# Nanobody substitutions against holo-[acyl-carrier-protein] synthase

The target was holo-[acyl-carrier-protein] synthase from Alphaproteobacteria.

Target sequence: MIVGLGSDLIDIRRVEKTIARFGERFTERCFTEVERLKSDGRKARGASYAKRFAAKEACAKALGTGIARGVFWHEMGVVNLPGGKPTMELTGAAAVHLAALIPAGMEARIHLTITDDYPLAQAFVIIEAV

Starting nanobody, numbered sequentially along the chain: QVQLVESGGGLVQAGGSLRLSCAASGRTSSLRAMAWFRRAPGKEREFVAAILLSIRSTYYTDSVKGRFTISRDHAKNTVSLQMNSLRPEDTAVYYCAASESADLTEEEFDSWGQGTRVTVSA

Modelled complex:
């Protein structure tokens, strides 16, 4: 049963400029350690951060909260499944909002896809109750 | 230190079922993920199933989808693998693994059980 859907499209160049201006202030505030380690190891570092930022926006839309309802950026982290397929881990307030979407006796499953075609990065999130 | 103890392995005929359990002890409060891996004779260890503990979301390798179910039992330090419709190719040593990282790549799992043998006869 699908209980949430969200997408986001972002300009990689805006994320690159933000990283250039604020550095670790931005990346530590908005991204998990896992996301930073993954992105900082990539040649296309800016694109990697942009895809993950789009994923957080898409996730917040799928939760129905947006970022402004006490859900923080670092509480929605992109992680990888074996074989490299992405998904999301939610913690803190984001996890609380997710639990509210899932009927009693069911479990959450988050489907994430991310892509980029410079200068654009895109993410789609589907939240499924299973 | 987290210690993992698997149980529930054994011999079963094709089409049968087994339930594996993994009990975690020690410093378990920092765990973010638990998973099952397996190693068939002469093959590399492969991913079977994982659960992200914060939101209880579950993930499976394609060959076991619809047949295997990973879940947390009554004690939140125990994770189970219900294996239904078993096939001879499911024959392997099954390992429980745990991670303080929510990244589910094999190298992120830093605690491992000793394994439990599952043999599926034709």
């Amino acid at each position: 049963m699908i209980v949430g859907l969200g997408s986001d499209l972002i300009d990689i160049r805006r994320v690159e400029k933000t990283i250039a201006r604020f550095g670790e202030r931005f990346t530590e505030r908005c991204f998990t350690e896992v996301e930073r380690l993954k992105s900082d190891g990539r040649k296309a570092r800016g694109a990697s951060y942009a895809k993950r930022f789009a994923a957080k926006e898409a996730c917040a839309k799928a939760l129905g909260t947006g970022i402004a309802r006490g859900v923080f950026w670092h509480e929605m982290g992109v992680v990888n499944l074996p074989g490299g397929k992405p998904t999301m881990e939610l913690t803190g307030a984001a996890a609380v909002h997710l639990a509210a979407l899932i009927p009693a006796g069911m479990e959450a499953r988050i489907h994430l896809t991310i892509t980029d075609d410079y200068p654009l990065a895109q993410a789609f999130v589907i939240i499924e109750a299973v | 230190q987290v210690q993992l103890v698997e149980s529930g392995g054994g011999l079963v005929q094709a089409g049968g079922s087994l339930r594996l359990s993994c009990a975690a002890s020690g410093r378990t409060s920092s765990l973010r993920a638990m998973a099952w891996f397996r190693r068939a004779p002469g093959k590399e260890r492969e991913f079977v199933a994982a659960i992200l503990l914060s939101i209880r979301s579950t993930y499976y390798t394609d060959s076991v989808k619809g047949r295997f179910t990973i879940s947390r039992d009554h004690a939140k330090n125990t994770v189970s693998l219900q294996m239904n419709s078993l096939r001879p190719e499911d024959t392997a040593v099954y390992y429980c693994a745990a991670s303080e990282s929510a990244d589910l790549t094999e190298e992120e799992f830093d605690s491992w059980g000793q394994g439990t043998r599952v043999t599926v006869s034709a």

All structures and effects on binding were computed, and nothing was measured in a laboratory.

## 1. R56→V

The binder's R56, in CDR2, only grazed target E107. Predicted binding was weaker with valine, and the starting design remained the parent. The variant could not be placed reliably, possibly because it lost a loose attraction between arginine and the acidic glutamate.

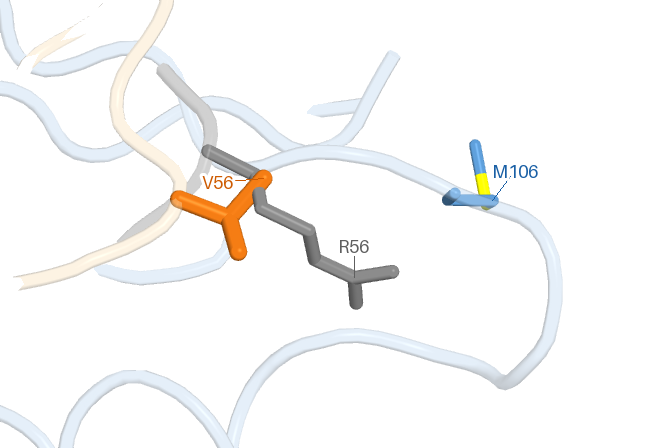
R56→V near target M106, with the old side chain gray, the new one orange and the target blue. Only one of the repeated predictions is pictured each time, with dashes for its possible hydrogen bonds; a bond that most other predictions lack is treated as absent in the text.

## 2. T58→W

T58, also in CDR2, lightly touched E107 and R109 on a target strand. Tryptophan was expected to hurt and was dropped. No dependable binding geometry emerged; the bulky indole may have been a poor partner for these charged residues.

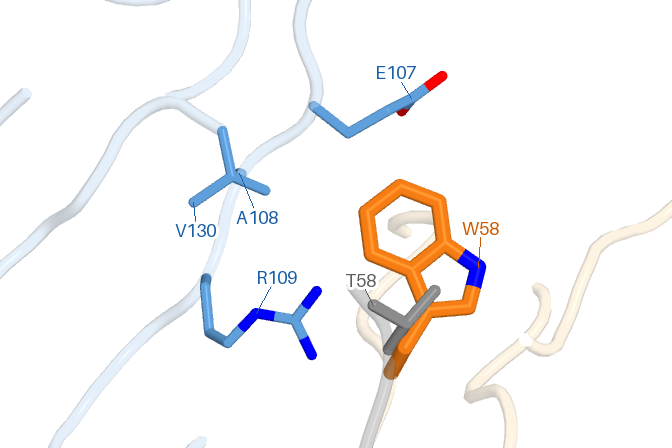
T58→W with target E107, A108 and R109.

## 3. Y59→F

The ring of CDR2 residue Y59 rested against target L81. Phenylalanine weakened predicted binding, so tyrosine stayed. The variant's placement was uncertain. Only a hydroxyl had been removed, suggesting a role for that group which the parent's contacts did not reveal.

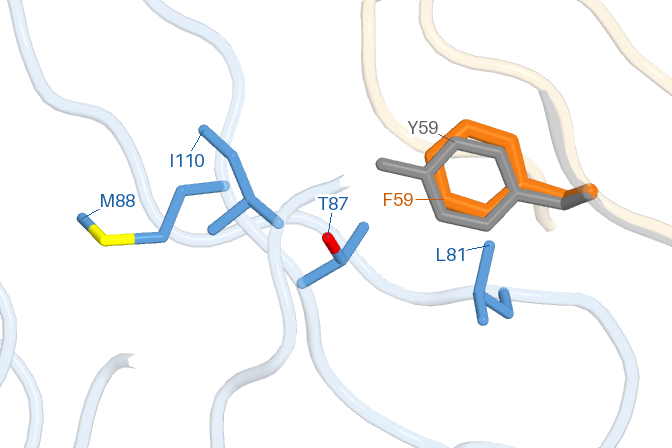
Y59→F overlaid on the parent's pose, with target L81 and T87.

## 4. S57→F

S57 of CDR2 made marginal contact with target A108. The substitution was expected to hurt, and the parent stood. The complex was no longer modelled with confidence, perhaps because a phenyl ring needed more room than the target strand allowed.

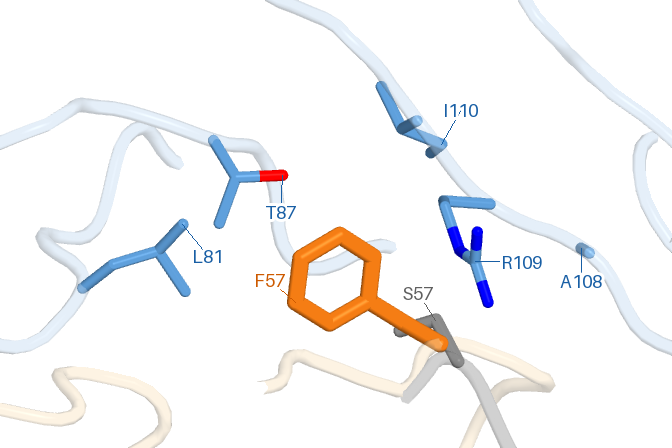
S57→F overlaid on the parent's pose, with target A108, R109 and I110.

## 5. D103→Y

In CDR3, D103 lay against target N80. Predicted binding was weaker with tyrosine, which was not kept. With no reliable pose, the cause remained open: either the added bulk or the lost charge could have mattered.

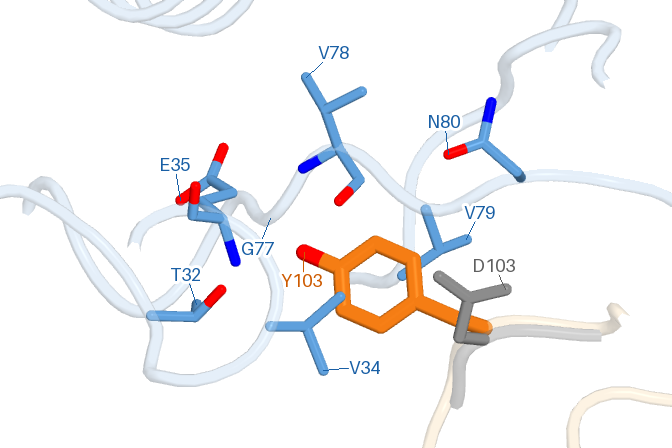
D103→Y overlaid on the parent's pose, with target V34, V79 and N80.

## 6. S57→N

This step replaced the binder's S57, at the fringe of target A108, with asparagine. Predicted binding weakened, and serine was retained. The new contacts could not be established. Since polar and aromatic replacements both fared worse, small size was probably what suited this position.

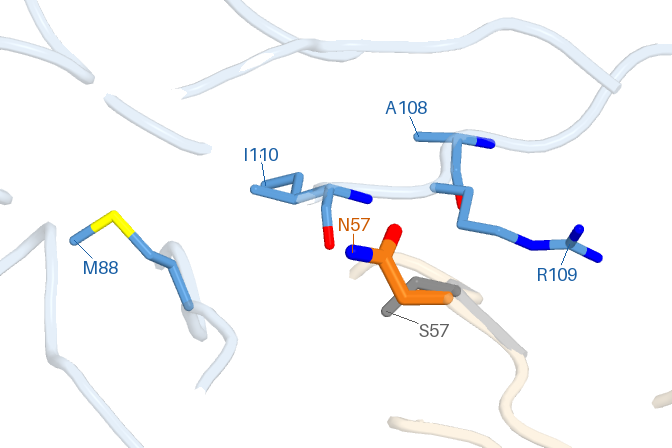
S57→N overlaid on the parent's pose, with target M88, A108 and R109.

## 7. T58→R

Arginine replaced the binder's T58, which brushed target E107 and R109. Predicted binding was stronger, and the variant became the parent. R58 lay against E107 and formed a salt bridge with it. Binder S57 and D103 also gained hydrogen bonds to the target backbone, at A108 and N80 respectively. A long, flexible, positive side chain probably complemented the glutamate as neither threonine nor tryptophan could.

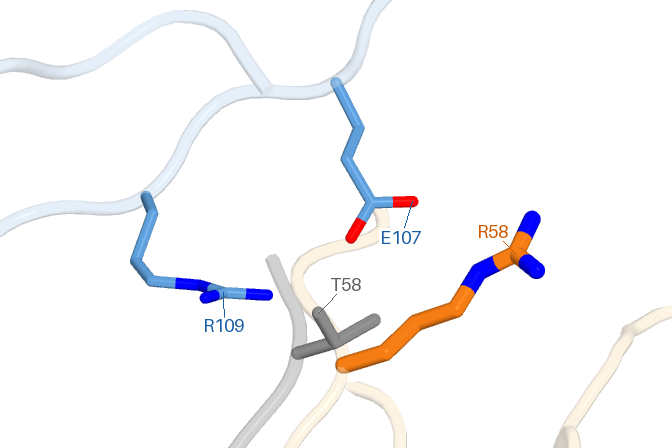
T58→R with target E107 and R109.

## 8. S54→I

S54 in CDR2 formed a hydrogen bond to the backbone of target L90. With isoleucine, predicted binding was much stronger, and the substitution was carried forward alongside R58. I54 gave up that bond and packed against T91 in a target loop, while the backbone of binder R58 gained a hydrogen bond to target E107. Covering T91 with a branched nonpolar side chain was apparently worth more than a polar contact that water could also supply.

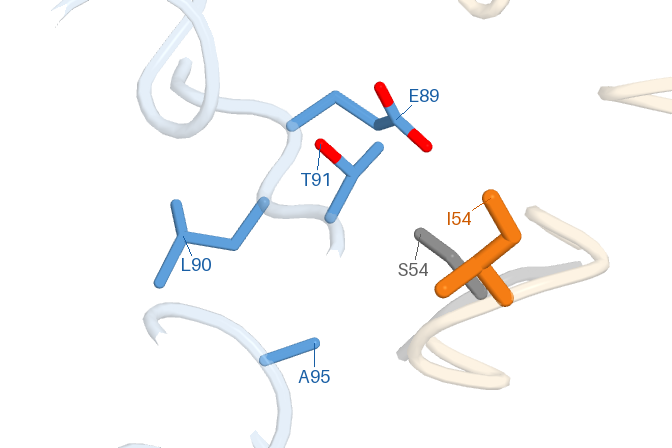
S54→I with target E89, L90, T91 and A95.

## 9. E106→G

The binder's E106, in CDR3, had no consistent contact with the target. Glycine was expected to hurt and was not adopted. It made no steady contact either, but binder R58 lost a backbone hydrogen bond to target R109, and binder D103 lost its packing against target V79. Glycine's flexibility may have loosened CDR3 and shifted the interface indirectly.

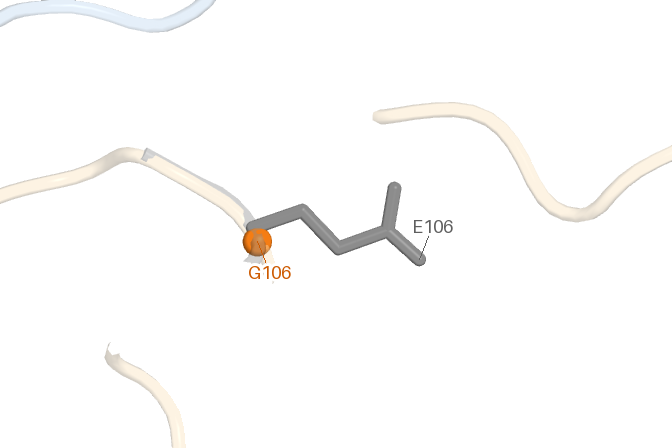
E106→G, with no target residue near enough to be drawn.

## 10. A102→F

The methyl group of CDR3 residue A102 sat against target E89. Phenylalanine made predicted binding much weaker, leaving the parent unchanged. The variant had no well-defined position on the target, which suggested that the ring did not fit where the methyl had.

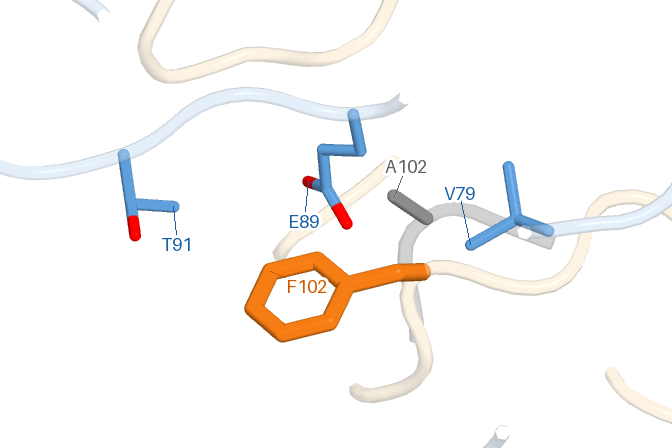
A102→F with target V79, E89 and T91.

## 11. I54→L

The binder's I54, which packed against target T91, was exchanged for its isomer leucine. This was expected to hurt greatly, so isoleucine stayed. L54 still touched T91, but the hydrogen bond from the backbone of binder R58 to target E107 disappeared. Hydrophobicity alone therefore seemed insufficient. Isoleucine branches closer to the backbone and may have held CDR2 in a shape that neither leucine nor serine supported.

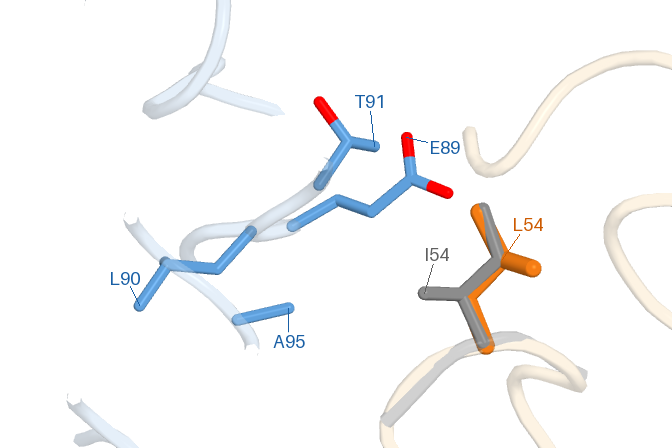
I54→L with target E89, L90, T91 and A95.

## 12. L104→W

L104 of CDR3 contacted target L81 and P82 and shared a backbone-to-backbone hydrogen bond with target N80. Predicted binding was far weaker with tryptophan, and the substitution was discarded.

W104 kept the backbone bond and the P82 contact but lost L81. Binder D103 lost its packing with target V79 and its hydrogen bond to N80, and binder R58 lost its backbone bond to target E107. A new hydrogen bond from binder Y59 to target T87 and a contact between D103 and target V34 did not compensate. The large indole probably displaced CDR3 along the target strand.

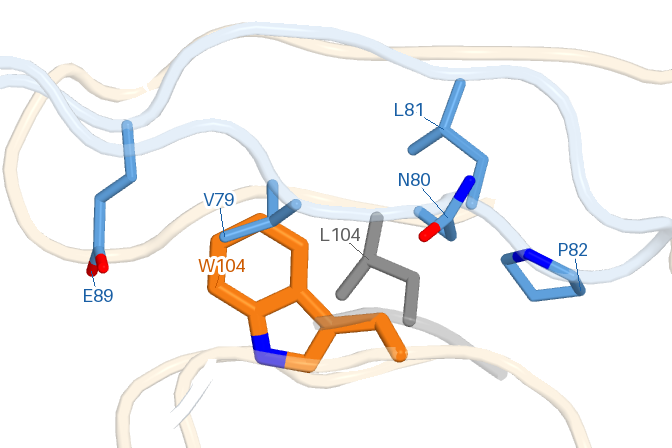
L104→W with target V79, N80, L81 and P82.

## 13. Y59→S

Serine replaced the binder's Y59, whose ring leaned on target L81. The change was expected to hurt severely, and the parent was kept. No trustworthy pose was obtained. Serine has a hydroxyl without the ring, and phenylalanine the reverse, so the position appeared to need both features of tyrosine.

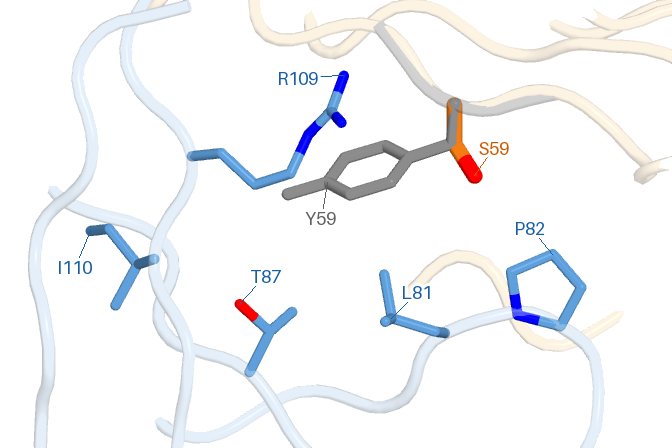
Y59→S overlaid on the parent's pose, with target L81, P82 and T87.

## 14. L52→F

L52 in CDR2 made no consistent target contact. Phenylalanine strengthened predicted binding and joined I54 and R58 in the parent. F52 packed against V79, T87 and E89 on the target's strands, and binder I55 regained a contact with target A95 seen in the starting design. The broad, flat ring likely filled a gap that leucine had left open.

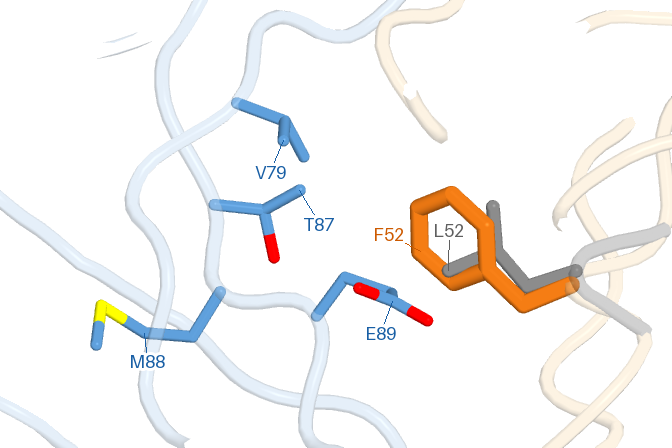
L52→F with target V79, T87, M88 and E89.

## 15. A102→Y

Tyrosine replaced the binder's A102, which rested on target E89. Predicted binding was much weaker, and alanine was retained. As with phenylalanine, the variant could not be positioned with confidence. The added hydroxyl offered no rescue, pointing to ring size as the likely problem.

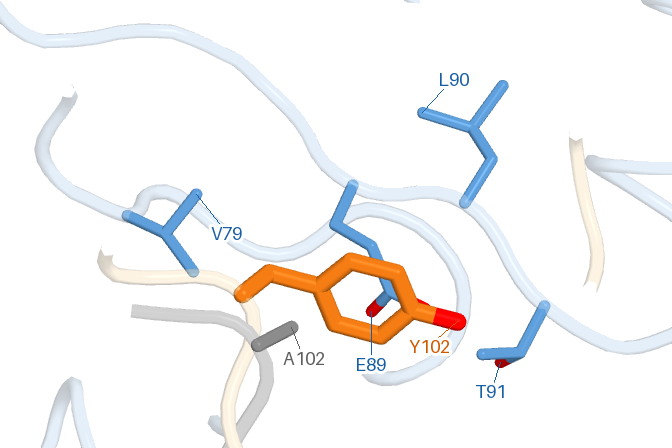
A102→Y overlaid on the parent's pose, with target V79, E89 and T91.

## Final design

The best design combined L52→F, S54→I and T58→R, all in CDR2. Its predicted binding was much stronger than that of the starting nanobody, and its interface was modelled with confidence.

Final sequence: QVQLVESGGGLVQAGGSLRLSCAASGRTSSLRAMAWFRRAPGKEREFVAAIFLIIRSRYYTDSVKGRFTISRDHAKNTVSLQMNSLRPEDTAVYYCAASESADLTEEEFDSWGQGTRVTVSA

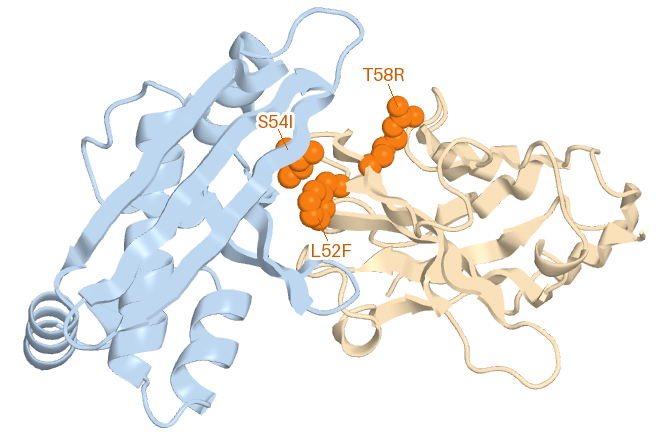
The final complex, with the target pale blue, the binder pale orange and the substituted side chains as orange spheres.

## What the target favored in a binder

The predictions favored a CDR2 that matched the target in both shape and charge. This meant an aromatic ring at binder position 52 against target V79, T87 and E89, isoleucine at 54 against target T91, and arginine at 58 paired with target E107. They also favored a small serine at 57 bonding to the backbone of target A108, and tyrosine at 59 on target L81.

In CDR3, the original residues were preferred to every replacement tried: compact A102 on target E89, D103 along target V79 and N80, and aliphatic L104 on target L81 and P82. Three untested binder residues completed the interface. R32 formed a salt bridge with target E89, F47 touched target P82, and I55 packed against target L90, A95 and L98.

The predictions disfavored the aromatic substitutions tried at binder positions 57, 58 and 102–104, most strongly at 102 and 104. They also argued against removing binder R56 or E106, despite their sparse contacts, and against treating I54→L, S57→N or Y59→F as harmless exchanges. An added ring was expected to help only at position 52, where there appeared to be space to fill.